# Side-chain changes in a nanobody directed at a PqqD family protein

An arginine on a helix of the target, a PqqD family protein of the HPr-rel-A system, hydrogen-bonded to the starting nanobody's framework and to its CDR1 and CDR3 binding loops. All structures and binding outcomes described here were computed rather than measured.

Target sequence: MCLINMVDDSSSVFYSSVINMSTALVSIFDDMAVVHEPECDKVRVLSKSVVTVLDYLNRGNKAEDQMLELIGKYCLSLSVHEKNQDESKAYLQHLIEQGIIKKLHDSL

Starting nanobody: QVQLVESGGGLVQPGRSLRLSCAASGYIFDIYSMAWYRQAPGKQRELVASIYSLGLTEYADSVKGRFTISRDNGKNTVYLQMNSLKPEDTAVYYCNVNRRDYWGQGTQVTVSS

The two are predicted to dock like this:
């Protein structure tokens, strides 16, 4: 590998949760959750699958391949031959646009 | 308040096994991951294994293949099966719920001849 200080630009992109799940107030209703961020008094209704993704991120930032695998398997229930990453990428982008997940570069 | 109580530590010879348990009391949702950390004297606390509510597990490289984390869905209890123990596994082992303020008191594991 000839790239000094760079391994793979796609692998150098990481993701983190905008919601601090360590302090958020979470109420569970069947397959949904009400997530309250007390500092900004913001309330969101999220699926349990999304909350699980946020909990995953709460233990450390994750690379894109980790995010796409988790989303495909647990958020989209892709058990069929829909194995391309486009649906998982679109879902991840949607979570970013909703202000739930943020993209980082050169993650620590 | 959440309280976490670790148990199952002890002194064992290299190559032997131990099973740690972490019983949680108080408030825990089934969506929070649970984890084992360890801290040897003079070292930083390090993540050993995590288990997420959907069954995903993650392990530190140093314990892969030897340790297995599991969770009893109905009991708010996490287990760490530690096989093929080595002296470098000697540490205080802490249970954690994925909320920064919820840690147990720790259980000592000593692997020595």
């Amino acid at each position: 590998m000839c790239l000094i200080n760079m391994v793979d630009d796609s692998s150098s992109v990481f993701y983190s949760s905008v919601i601090n799940m360590s302090t958020a107030l979470v109420s569970i209703f069947d397959d949904m959750a009400v997530v309250h961020e007390p500092e900004c008094d913001k309330v969101r209704v999220l699926s349990k699958s999304v909350v699980t993704v946020l909990d995953y991120l709460n233990r450390g930032n994750k690379a894109e391949d980790q995010m796409l695998e988790l989303i495909g398997k647990y958020c989209l229930s892709l058990s069929v031959h829909e194995k391309n990453q486009d649906e998982s990428k679109a879902y991840l982008q949607h979570l970013i646009e909703q202000g739930i997940i943020k993209k980082l570069h050169d993650s620590l | 308040q959440v309280q976490l109580v670790e148990s199952g530590g002890g002194l064992v010879q290299p190559g032997r096994s131990l099973r740690l348990s972490c019983a949680a009391s108080g408030y825990i949702f089934d969506i929070y991951s649970m984890a084992w950390y360890r801290q040897a004297p003079g070292k930083q606390r390090e993540l050993v294994a995590s288990i997420y509510s959907l069954g995903l597990t993650e392990y530190a490289d140093s314990v892969k293949g030897r340790f297995t984390i599991s969770r009893d869905n109905g009991k708010n209890t996490v287990y760490l099966q530690m096989n093929s123990l080595k002296p470098e596994d000697t540490a205080v082992y802490y249970c954690n719920v994925n909320r920064r303020d919820y840690w147990g008191q720790g259980t000592q594991v000593t692997v020595s001849s």

Numbering is sequential along each chain, not by an antibody scheme. The arginine, target Arg59, bonded to binder Ser33, Tyr37 and Asn96, while nearby target Asp55 bonded to binder Ser33 and Asn98. CDR1 also covered target Val26, Ile28 and Val51, and CDR2 rested against target Tyr56 and Tyr74. Each candidate was made by changing the current lead, initially the starting nanobody.

## 1. Tyr52→Phe

In our computational screen, Tyr52→Phe was predicted to weaken binding sharply. The CDR2 tyrosine had lain against target Tyr56 and Arg59, and the candidate had no reliable pose. Only a hydroxyl was removed, so those packing contacts did not explain the loss.

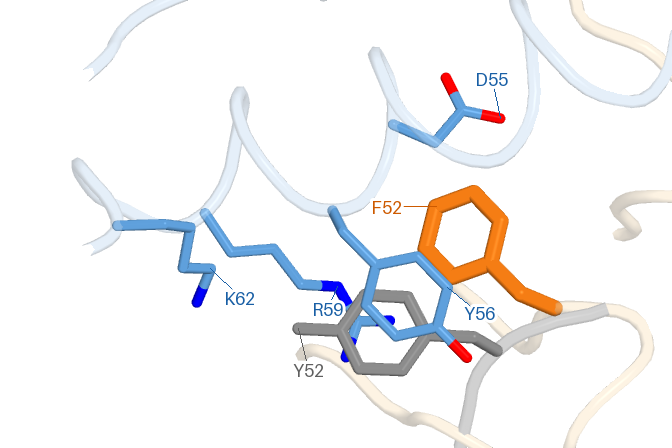
Tyr52→Phe, with the old side chain gray, the new one orange, and target Asp55, Tyr56, Arg59 and Lys62 blue. The close-ups each come from a single predicted structure, whose polar contacts are dashed; only those that persist from model to model count as bonds in the text.

## 2. Leu54→Tyr

The Leu54→Tyr variant was predicted to engage the target far less strongly than the current lead. Leu54 in CDR2 had packed against target Tyr74. The candidate could not be placed confidently, perhaps because a larger, rigid ring did not fit there.

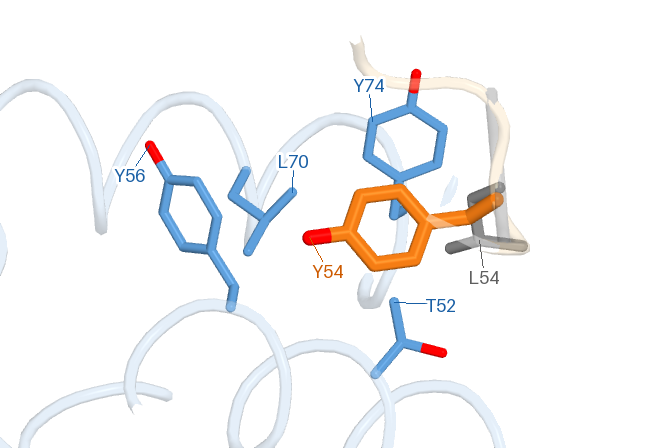
Leu54→Tyr laid onto the earlier pose, with target Thr52, Tyr56, Leu70 and Tyr74.

## 3. Tyr27→Phe + Asp30→Glu + Glu58→Ser

For Tyr27→Phe + Asp30→Glu + Glu58→Ser, the prediction was a much looser binder. In CDR1, Tyr27 had made no steady contact and Asp30 had formed a salt bridge with target Lys48; CDR2 Glu58 had hydrogen-bonded to target Tyr56. Disturbing either polar link might explain why no dependable complex emerged.

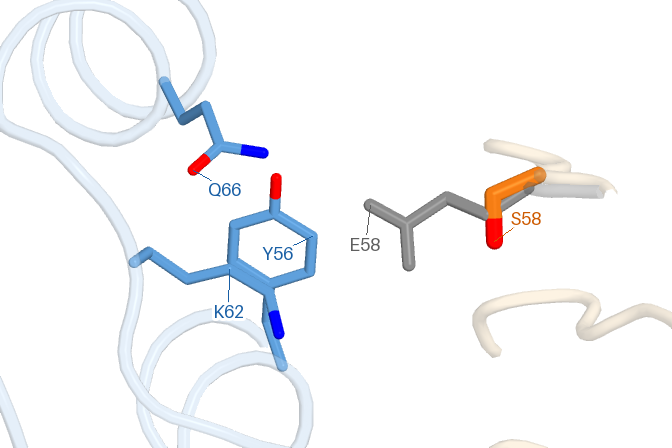
Glu58→Ser laid onto the earlier pose, with target Tyr56, Lys62 and Gln66.

## 4. Asn98→Ser

Asn98→Ser was predicted to strengthen binding, and the candidate became the current lead. The CDR3 asparagine had hydrogen-bonded to target Asp55 and Asn58, packing against both and target Arg59. Serine kept a bond to target Asp55 and reached target Asn58 through its own backbone. Binder Arg99 gained bonds to target Ser22 and Asn58 and packing against target Arg59, suggesting that the smaller neighbour let the loop settle differently.

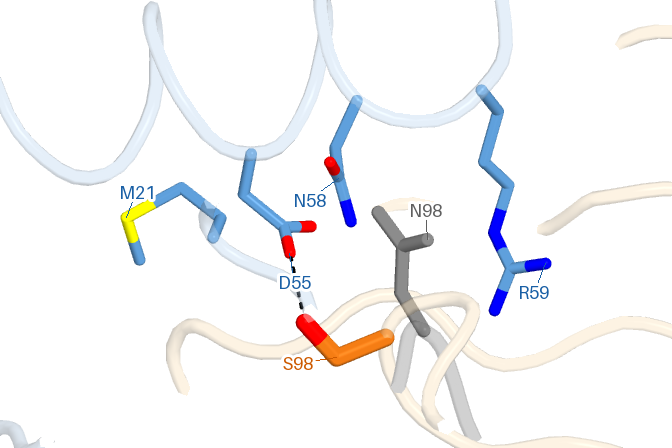
Asn98→Ser with target Met21, Asp55, Asn58 and Arg59.

## 5. Tyr32→Trp + Arg99→Tyr

The Tyr32→Trp + Arg99→Tyr variant bound more strongly in the model, and both changes were carried forward. Tyr32 in CDR1 had only grazed target Met21, Val26 and Asp55; tryptophan packed against these and target Val51. In CDR3, Tyr99 kept none of the arginine's steady contacts, and neighbouring residues lost bonds to target Asn58 and Met21. Better coverage of the nonpolar patch may have outweighed those losses, although neither change was tested alone.

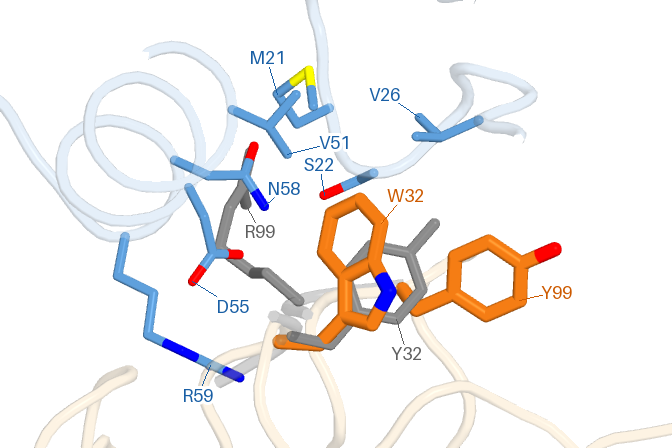
Tyr32→Trp + Arg99→Tyr with target Met21, Ser22, Val26, Val51, Asp55, Asn58 and Arg59.

## 6. Ser33→His + Ser98→Asp

Ser33→His + Ser98→Asp gave a binder expected to be far looser, with no settled pose. Both serines had hydrogen-bonded to target Asp55, and binder Ser33 also to target Arg59. Histidine may have crowded this network, and aspartate may have been repelled by the target's carboxylate.

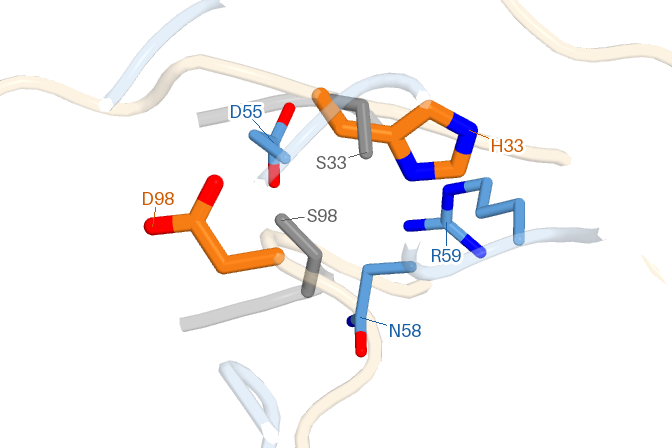
Ser33→His + Ser98→Asp laid onto the earlier pose, with target Asp55, Asn58 and Arg59.

## 7. Ser33→Gly + Met34→Gly + Ser50→Asp

The screen predicted that Ser33→Gly + Met34→Gly + Ser50→Asp would greatly weaken binding. Binder Ser33 lost the hydroxyl that had bonded to target Asp55 and Arg59, whereas binder Met34 and Ser50 had only brushed that arginine. No reliable pose remained, and consecutive glycines may also have destabilized CDR1.

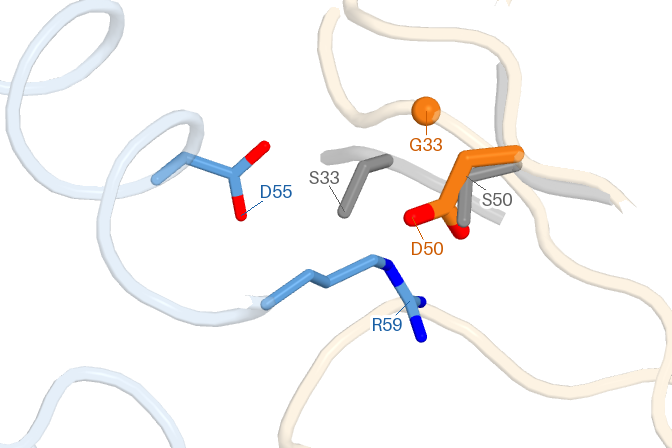
Ser33→Gly + Ser50→Asp laid onto the earlier pose, with target Asp55 and Arg59.

## 8. Trp32→His + Ala35→Tyr + Ser98→Leu

The Trp32→His + Ala35→Tyr + Ser98→Leu variant was modelled as engaging far less strongly, and its placement was uncertain. The changes shrank the ring covering target Met21, Val26 and Val51, added bulk beside target Arg59, and removed a hydroxyl bonded to target Asp55. Any of them could have contributed.

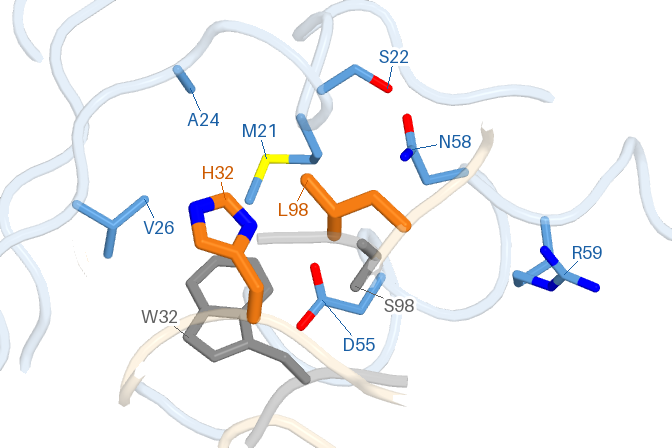
Trp32→His + Ser98→Leu with target Met21, Ser22, Ala24, Val26, Asp55, Asn58 and Arg59.

## 9. Ser98→Asn

For Ser98→Asn, predicted binding was about on par with the current lead, which kept its serine. Where serine bonded only to target Asp55, asparagine also bonded to target Asn58 and packed against target Arg59. The extra contacts brought no clear gain, and serine's earlier advantage apparently depended on the residues at binder positions 32 and 99.

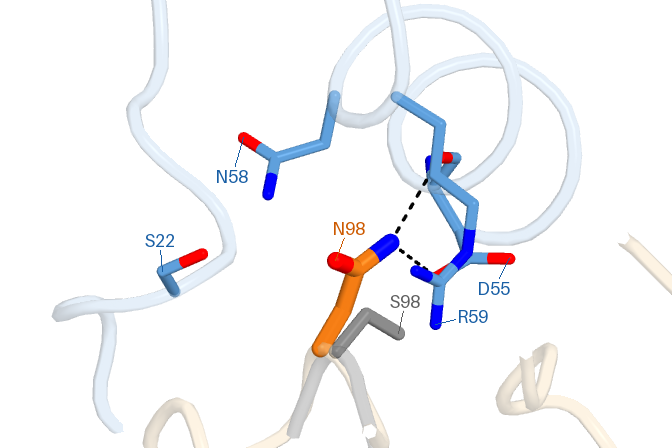
Ser98→Asn with target Ser22, Asp55, Asn58 and Arg59.

## 10. Trp32→Tyr + Ser98→Asn + Tyr99→Leu

In the screen, Trp32→Tyr + Ser98→Asn + Tyr99→Leu was predicted to weaken binding. Binder Asn98 regained its bonds and Leu99 gained packing against target Met21 and Asp55, but binder Tyr32 merely skimmed the surface. Since Ser98→Asn alone had been about neutral, the lost tryptophan packing was a plausible cause, though leucine could not be excluded.

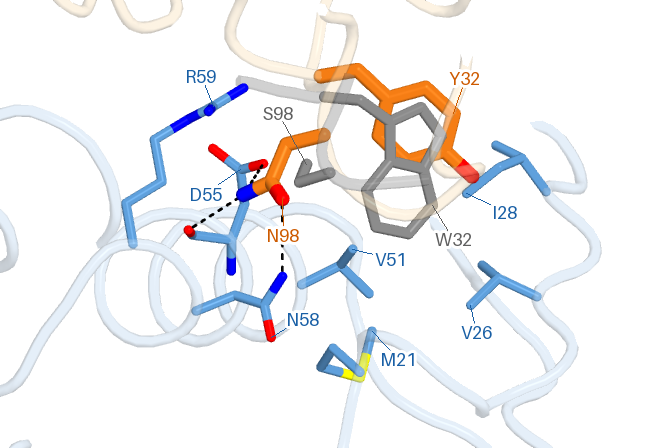
Trp32→Tyr + Ser98→Asn with target Met21, Val26, Ile28, Val51, Asp55, Asn58 and Arg59.

## 11. Ser33→Asn + Ser53→Arg + Leu56→Ile

The Ser33→Asn + Ser53→Arg + Leu56→Ile variant was predicted to hold the target far less strongly and lacked a trustworthy pose. In CDR2, Ser53 had lightly touched target Thr52 and Leu56 had rested on target Tyr56. Arginine's size and charge or isoleucine's branching may have fitted poorly, or asparagine may have disrupted CDR1's bonds to target Asp55 and Arg59.

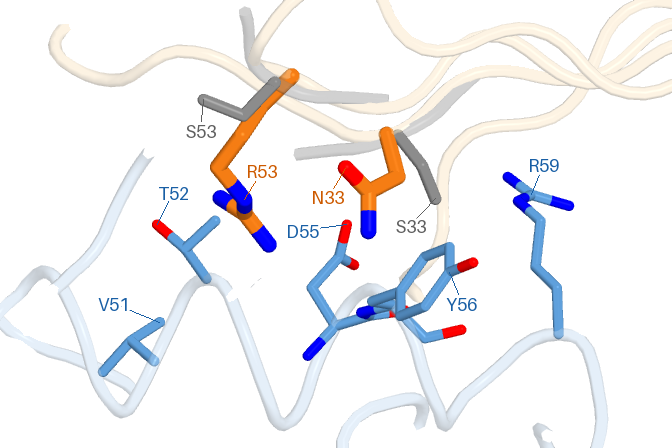
Ser33→Asn + Ser53→Arg laid onto the earlier pose, with target Val51, Thr52, Asp55, Tyr56 and Arg59.

## 12. Leu56→Phe

Leu56→Phe yielded a binder expected roughly to match the current lead, and was not retained. Phenylalanine kept the CDR2 contact with target Tyr56 and extended to target Glu69, Leu70 and Tyr74. The position appeared to tolerate a larger hydrophobic group without benefiting from it.

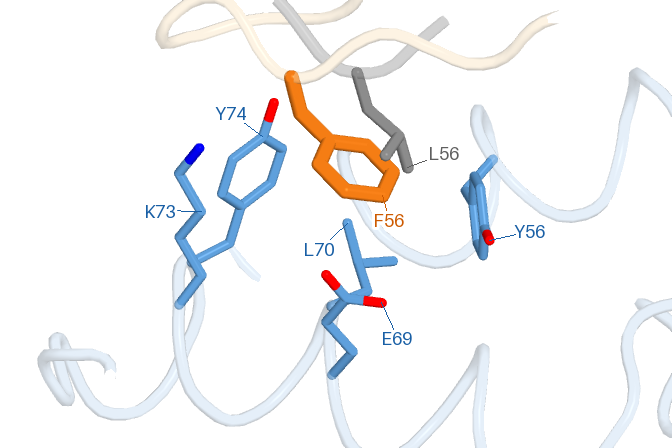
Leu56→Phe with target Tyr56, Glu69, Leu70, Lys73 and Tyr74.

## 13. Asn96→Leu + Arg100→Tyr + Asp101→Gln

Asn96→Leu + Arg100→Tyr + Asp101→Gln was predicted to weaken binding severely, leaving the complex poorly defined. In CDR3, Asn96 had hydrogen-bonded to target Arg59, which a leucine side chain cannot do. Binder Arg100 had shared a backbone bond with target Ser22, which binder Asp101 scarcely reached. The individual effects were not separated.

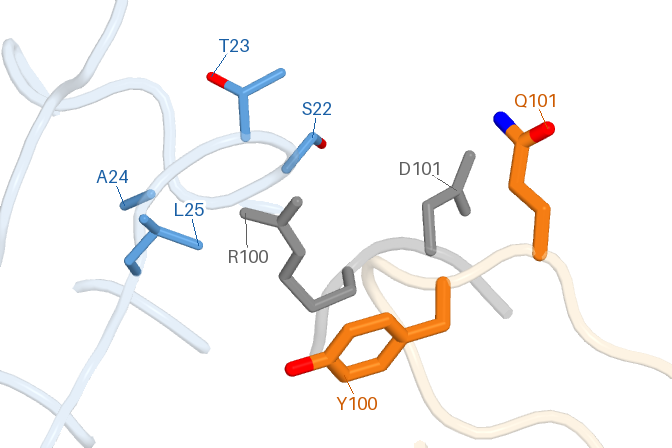
Arg100→Tyr + Asp101→Gln with target Ser22, Thr23, Ala24 and Leu25.

## 14. Ser98→Tyr

The Ser98→Tyr variant engaged the target far less strongly in the model, with no convincing pose. Tyrosine also has a hydroxyl, but its ring probably left no room to reproduce serine's bond to target Asp55.

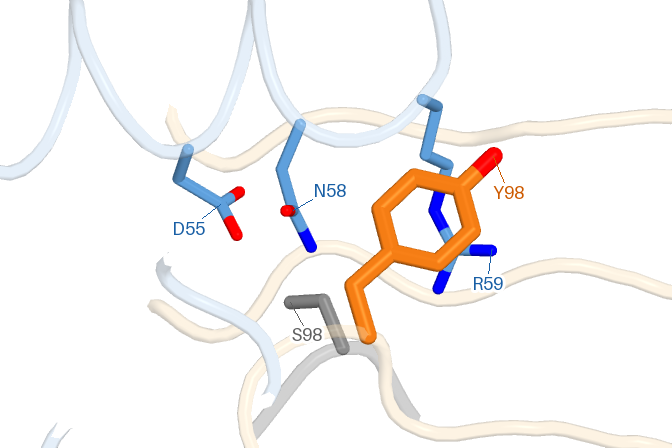
Ser98→Tyr laid onto the earlier pose, with target Asp55, Asn58 and Arg59.

## 15. Ser98→Leu

For Ser98→Leu, the computed outcome was a much looser binder that could not be reliably positioned. Leucine removed the hydrogen bond to target Asp55 and presumably pushed nonpolar bulk into polar surroundings. This change, also part of candidate 8, thus sufficed for a large predicted loss.

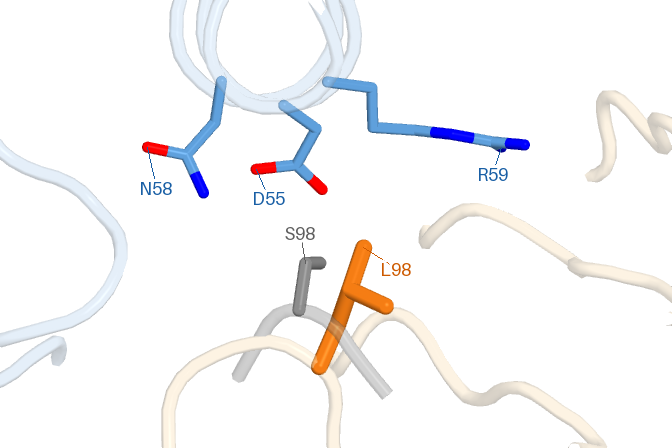
Ser98→Leu with target Asp55, Asn58 and Arg59.

## 16. Ile31→Arg + Ala35→Gln

Our screen predicted much weaker binding for Ile31→Arg + Ala35→Gln and found no dependable pose. In CDR1, Ile31 had packed against target Ile28 and Val51, and Ala35 had just reached target Arg59. A charge on the nonpolar patch or crowding near the target arginine could have been responsible.

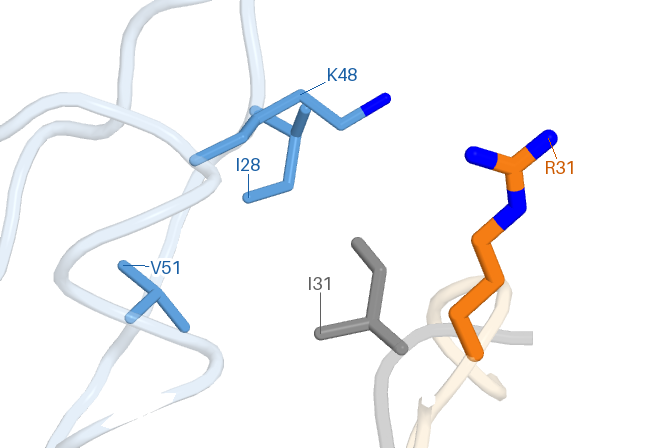
Ile31→Arg laid onto the earlier pose, with target Ile28, Lys48 and Val51.

## 17. Tyr52→His + Ser53→Leu + Leu54→Val

The Tyr52→His + Ser53→Leu + Leu54→Val variant was expected to engage far less strongly, and its pose was unresolved. Binder Tyr52 had packed against target Tyr56 and Arg59, and binder Leu54 had met target Tyr74 through packing and a backbone bond. Shrinking either may have cost contact; the effect of enlarging binder Ser53, beside target Thr52, could not be distinguished.

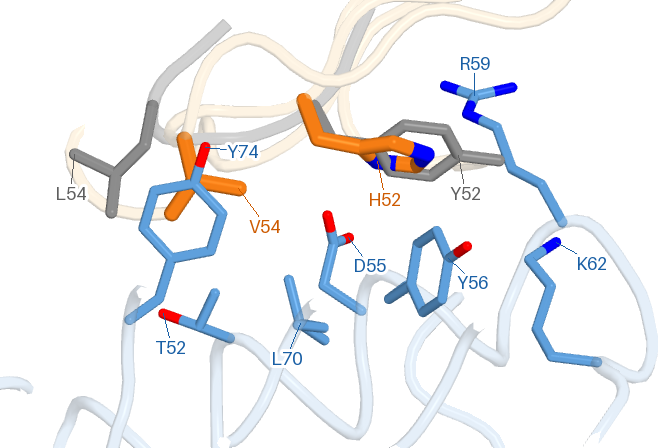
Tyr52→His + Leu54→Val laid onto the earlier pose, with target Thr52, Asp55, Tyr56, Arg59, Lys62, Leu70 and Tyr74.

## 18. Ser53→Leu + Ser98→Asn + Asp101→Asn

For Ser53→Leu + Ser98→Asn + Asp101→Asn, the prediction was a far tighter binder, which became the current lead. Where serine had grazed target Thr52, binder Leu53 bonded to it through the backbone and packed against target Lys48 and Val51. Binder position 98 gave up its bond to target Asp55, and binder Asn101 made no steady contact.

The pose shifted. Binder Asp30 gained a bond to the backbone of target Ile28, and binder Ser50 one to target Arg59, while binder Ser33 lost its backbone bonds and Asn96 its bond to that arginine. Leucine's nonpolar packing may have favored this arrangement, but no candidate isolated it.

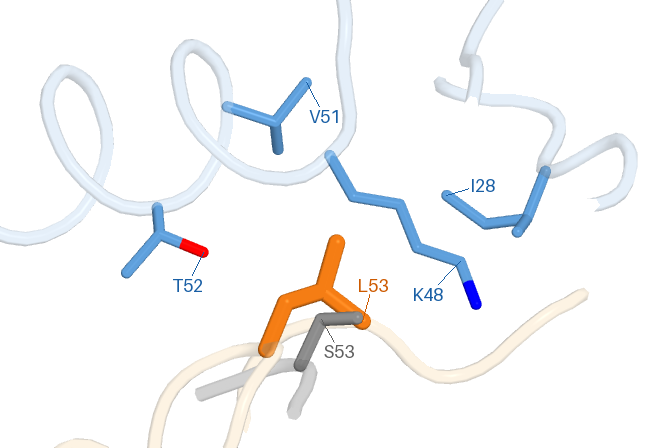
Ser53→Leu, with the old binder laid onto the new pose, beside target Ile28, Lys48, Val51 and Thr52.

## 19. Asn98→Arg

In our computational screen, Asn98→Arg was predicted to weaken binding greatly, and no credible pose was found. Binder Asn98 had only brushed target Ser22, so lost contacts did not explain the result. A long, charged side chain may have disturbed CDR3.

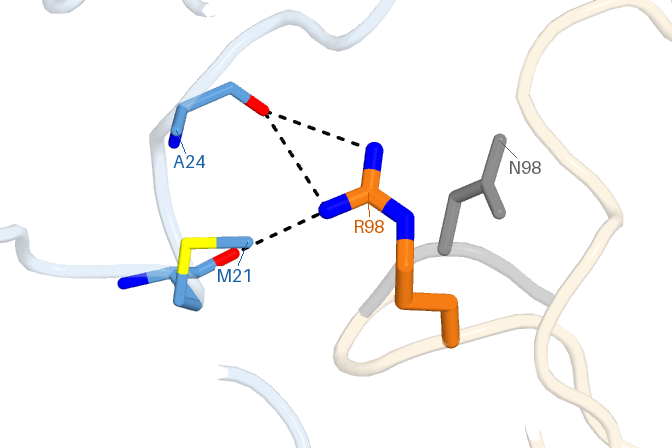
Asn98→Arg with target Met21 and Ala24.

## The resulting design and what the target favored

Candidate 18 was the best design, predicted to bind far more strongly than the starting nanobody through a confidently modelled interface. It carried Tyr32→Trp + Ser53→Leu + Arg99→Tyr + Asp101→Asn, with position 98 back at asparagine.

Final nanobody: QVQLVESGGGLVQPGRSLRLSCAASGYIFDIWSMAWYRQAPGKQRELVASIYLLGLTEYADSVKGRFTISRDNGKNTVYLQMNSLKPEDTAVYYCNVNYRNYWGQGTQVTVSS

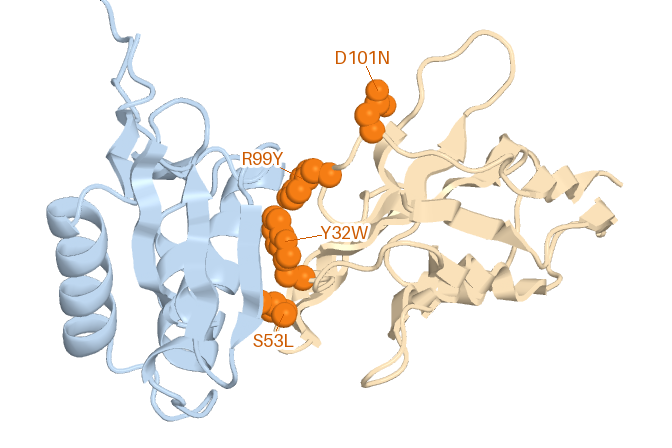
The final complex, with the target pale blue, the binder pale orange, and side chains differing from the start as orange spheres.

The predictions favored hydrogen-bonding groups around target Asp55 and Arg59. Binder Ser33 and Tyr99 bonded to both in the final complex, although Tyr99 had made no steady contact when introduced, and binder Tyr37 and Ser50 also bonded to the arginine. At the edges, acidic binder residues Asp30 and Glu58 met the backbone of target Ile28 and the charge of target Lys62, respectively.

Around this polar centre, the predictions favored aromatic and aliphatic packing: binder Trp32 over target Met21 and Val26, binder Tyr52 against target Tyr56 and Arg59, and leucines at binder positions 53, 54 and 56 across target Lys48, Val51, Tyr56 and Tyr74. Phenylalanine was tolerated at binder position 56.

The clearest binder residues to avoid were phenylalanine at 52, tyrosine at 54, and leucine, tyrosine or arginine at 98, where the predictions preferred small, neutral, polar serine or asparagine. Replacing binder Ile31, Trp32, Ser33 or Asn96 was also disfavored, although that evidence came only from combined changes.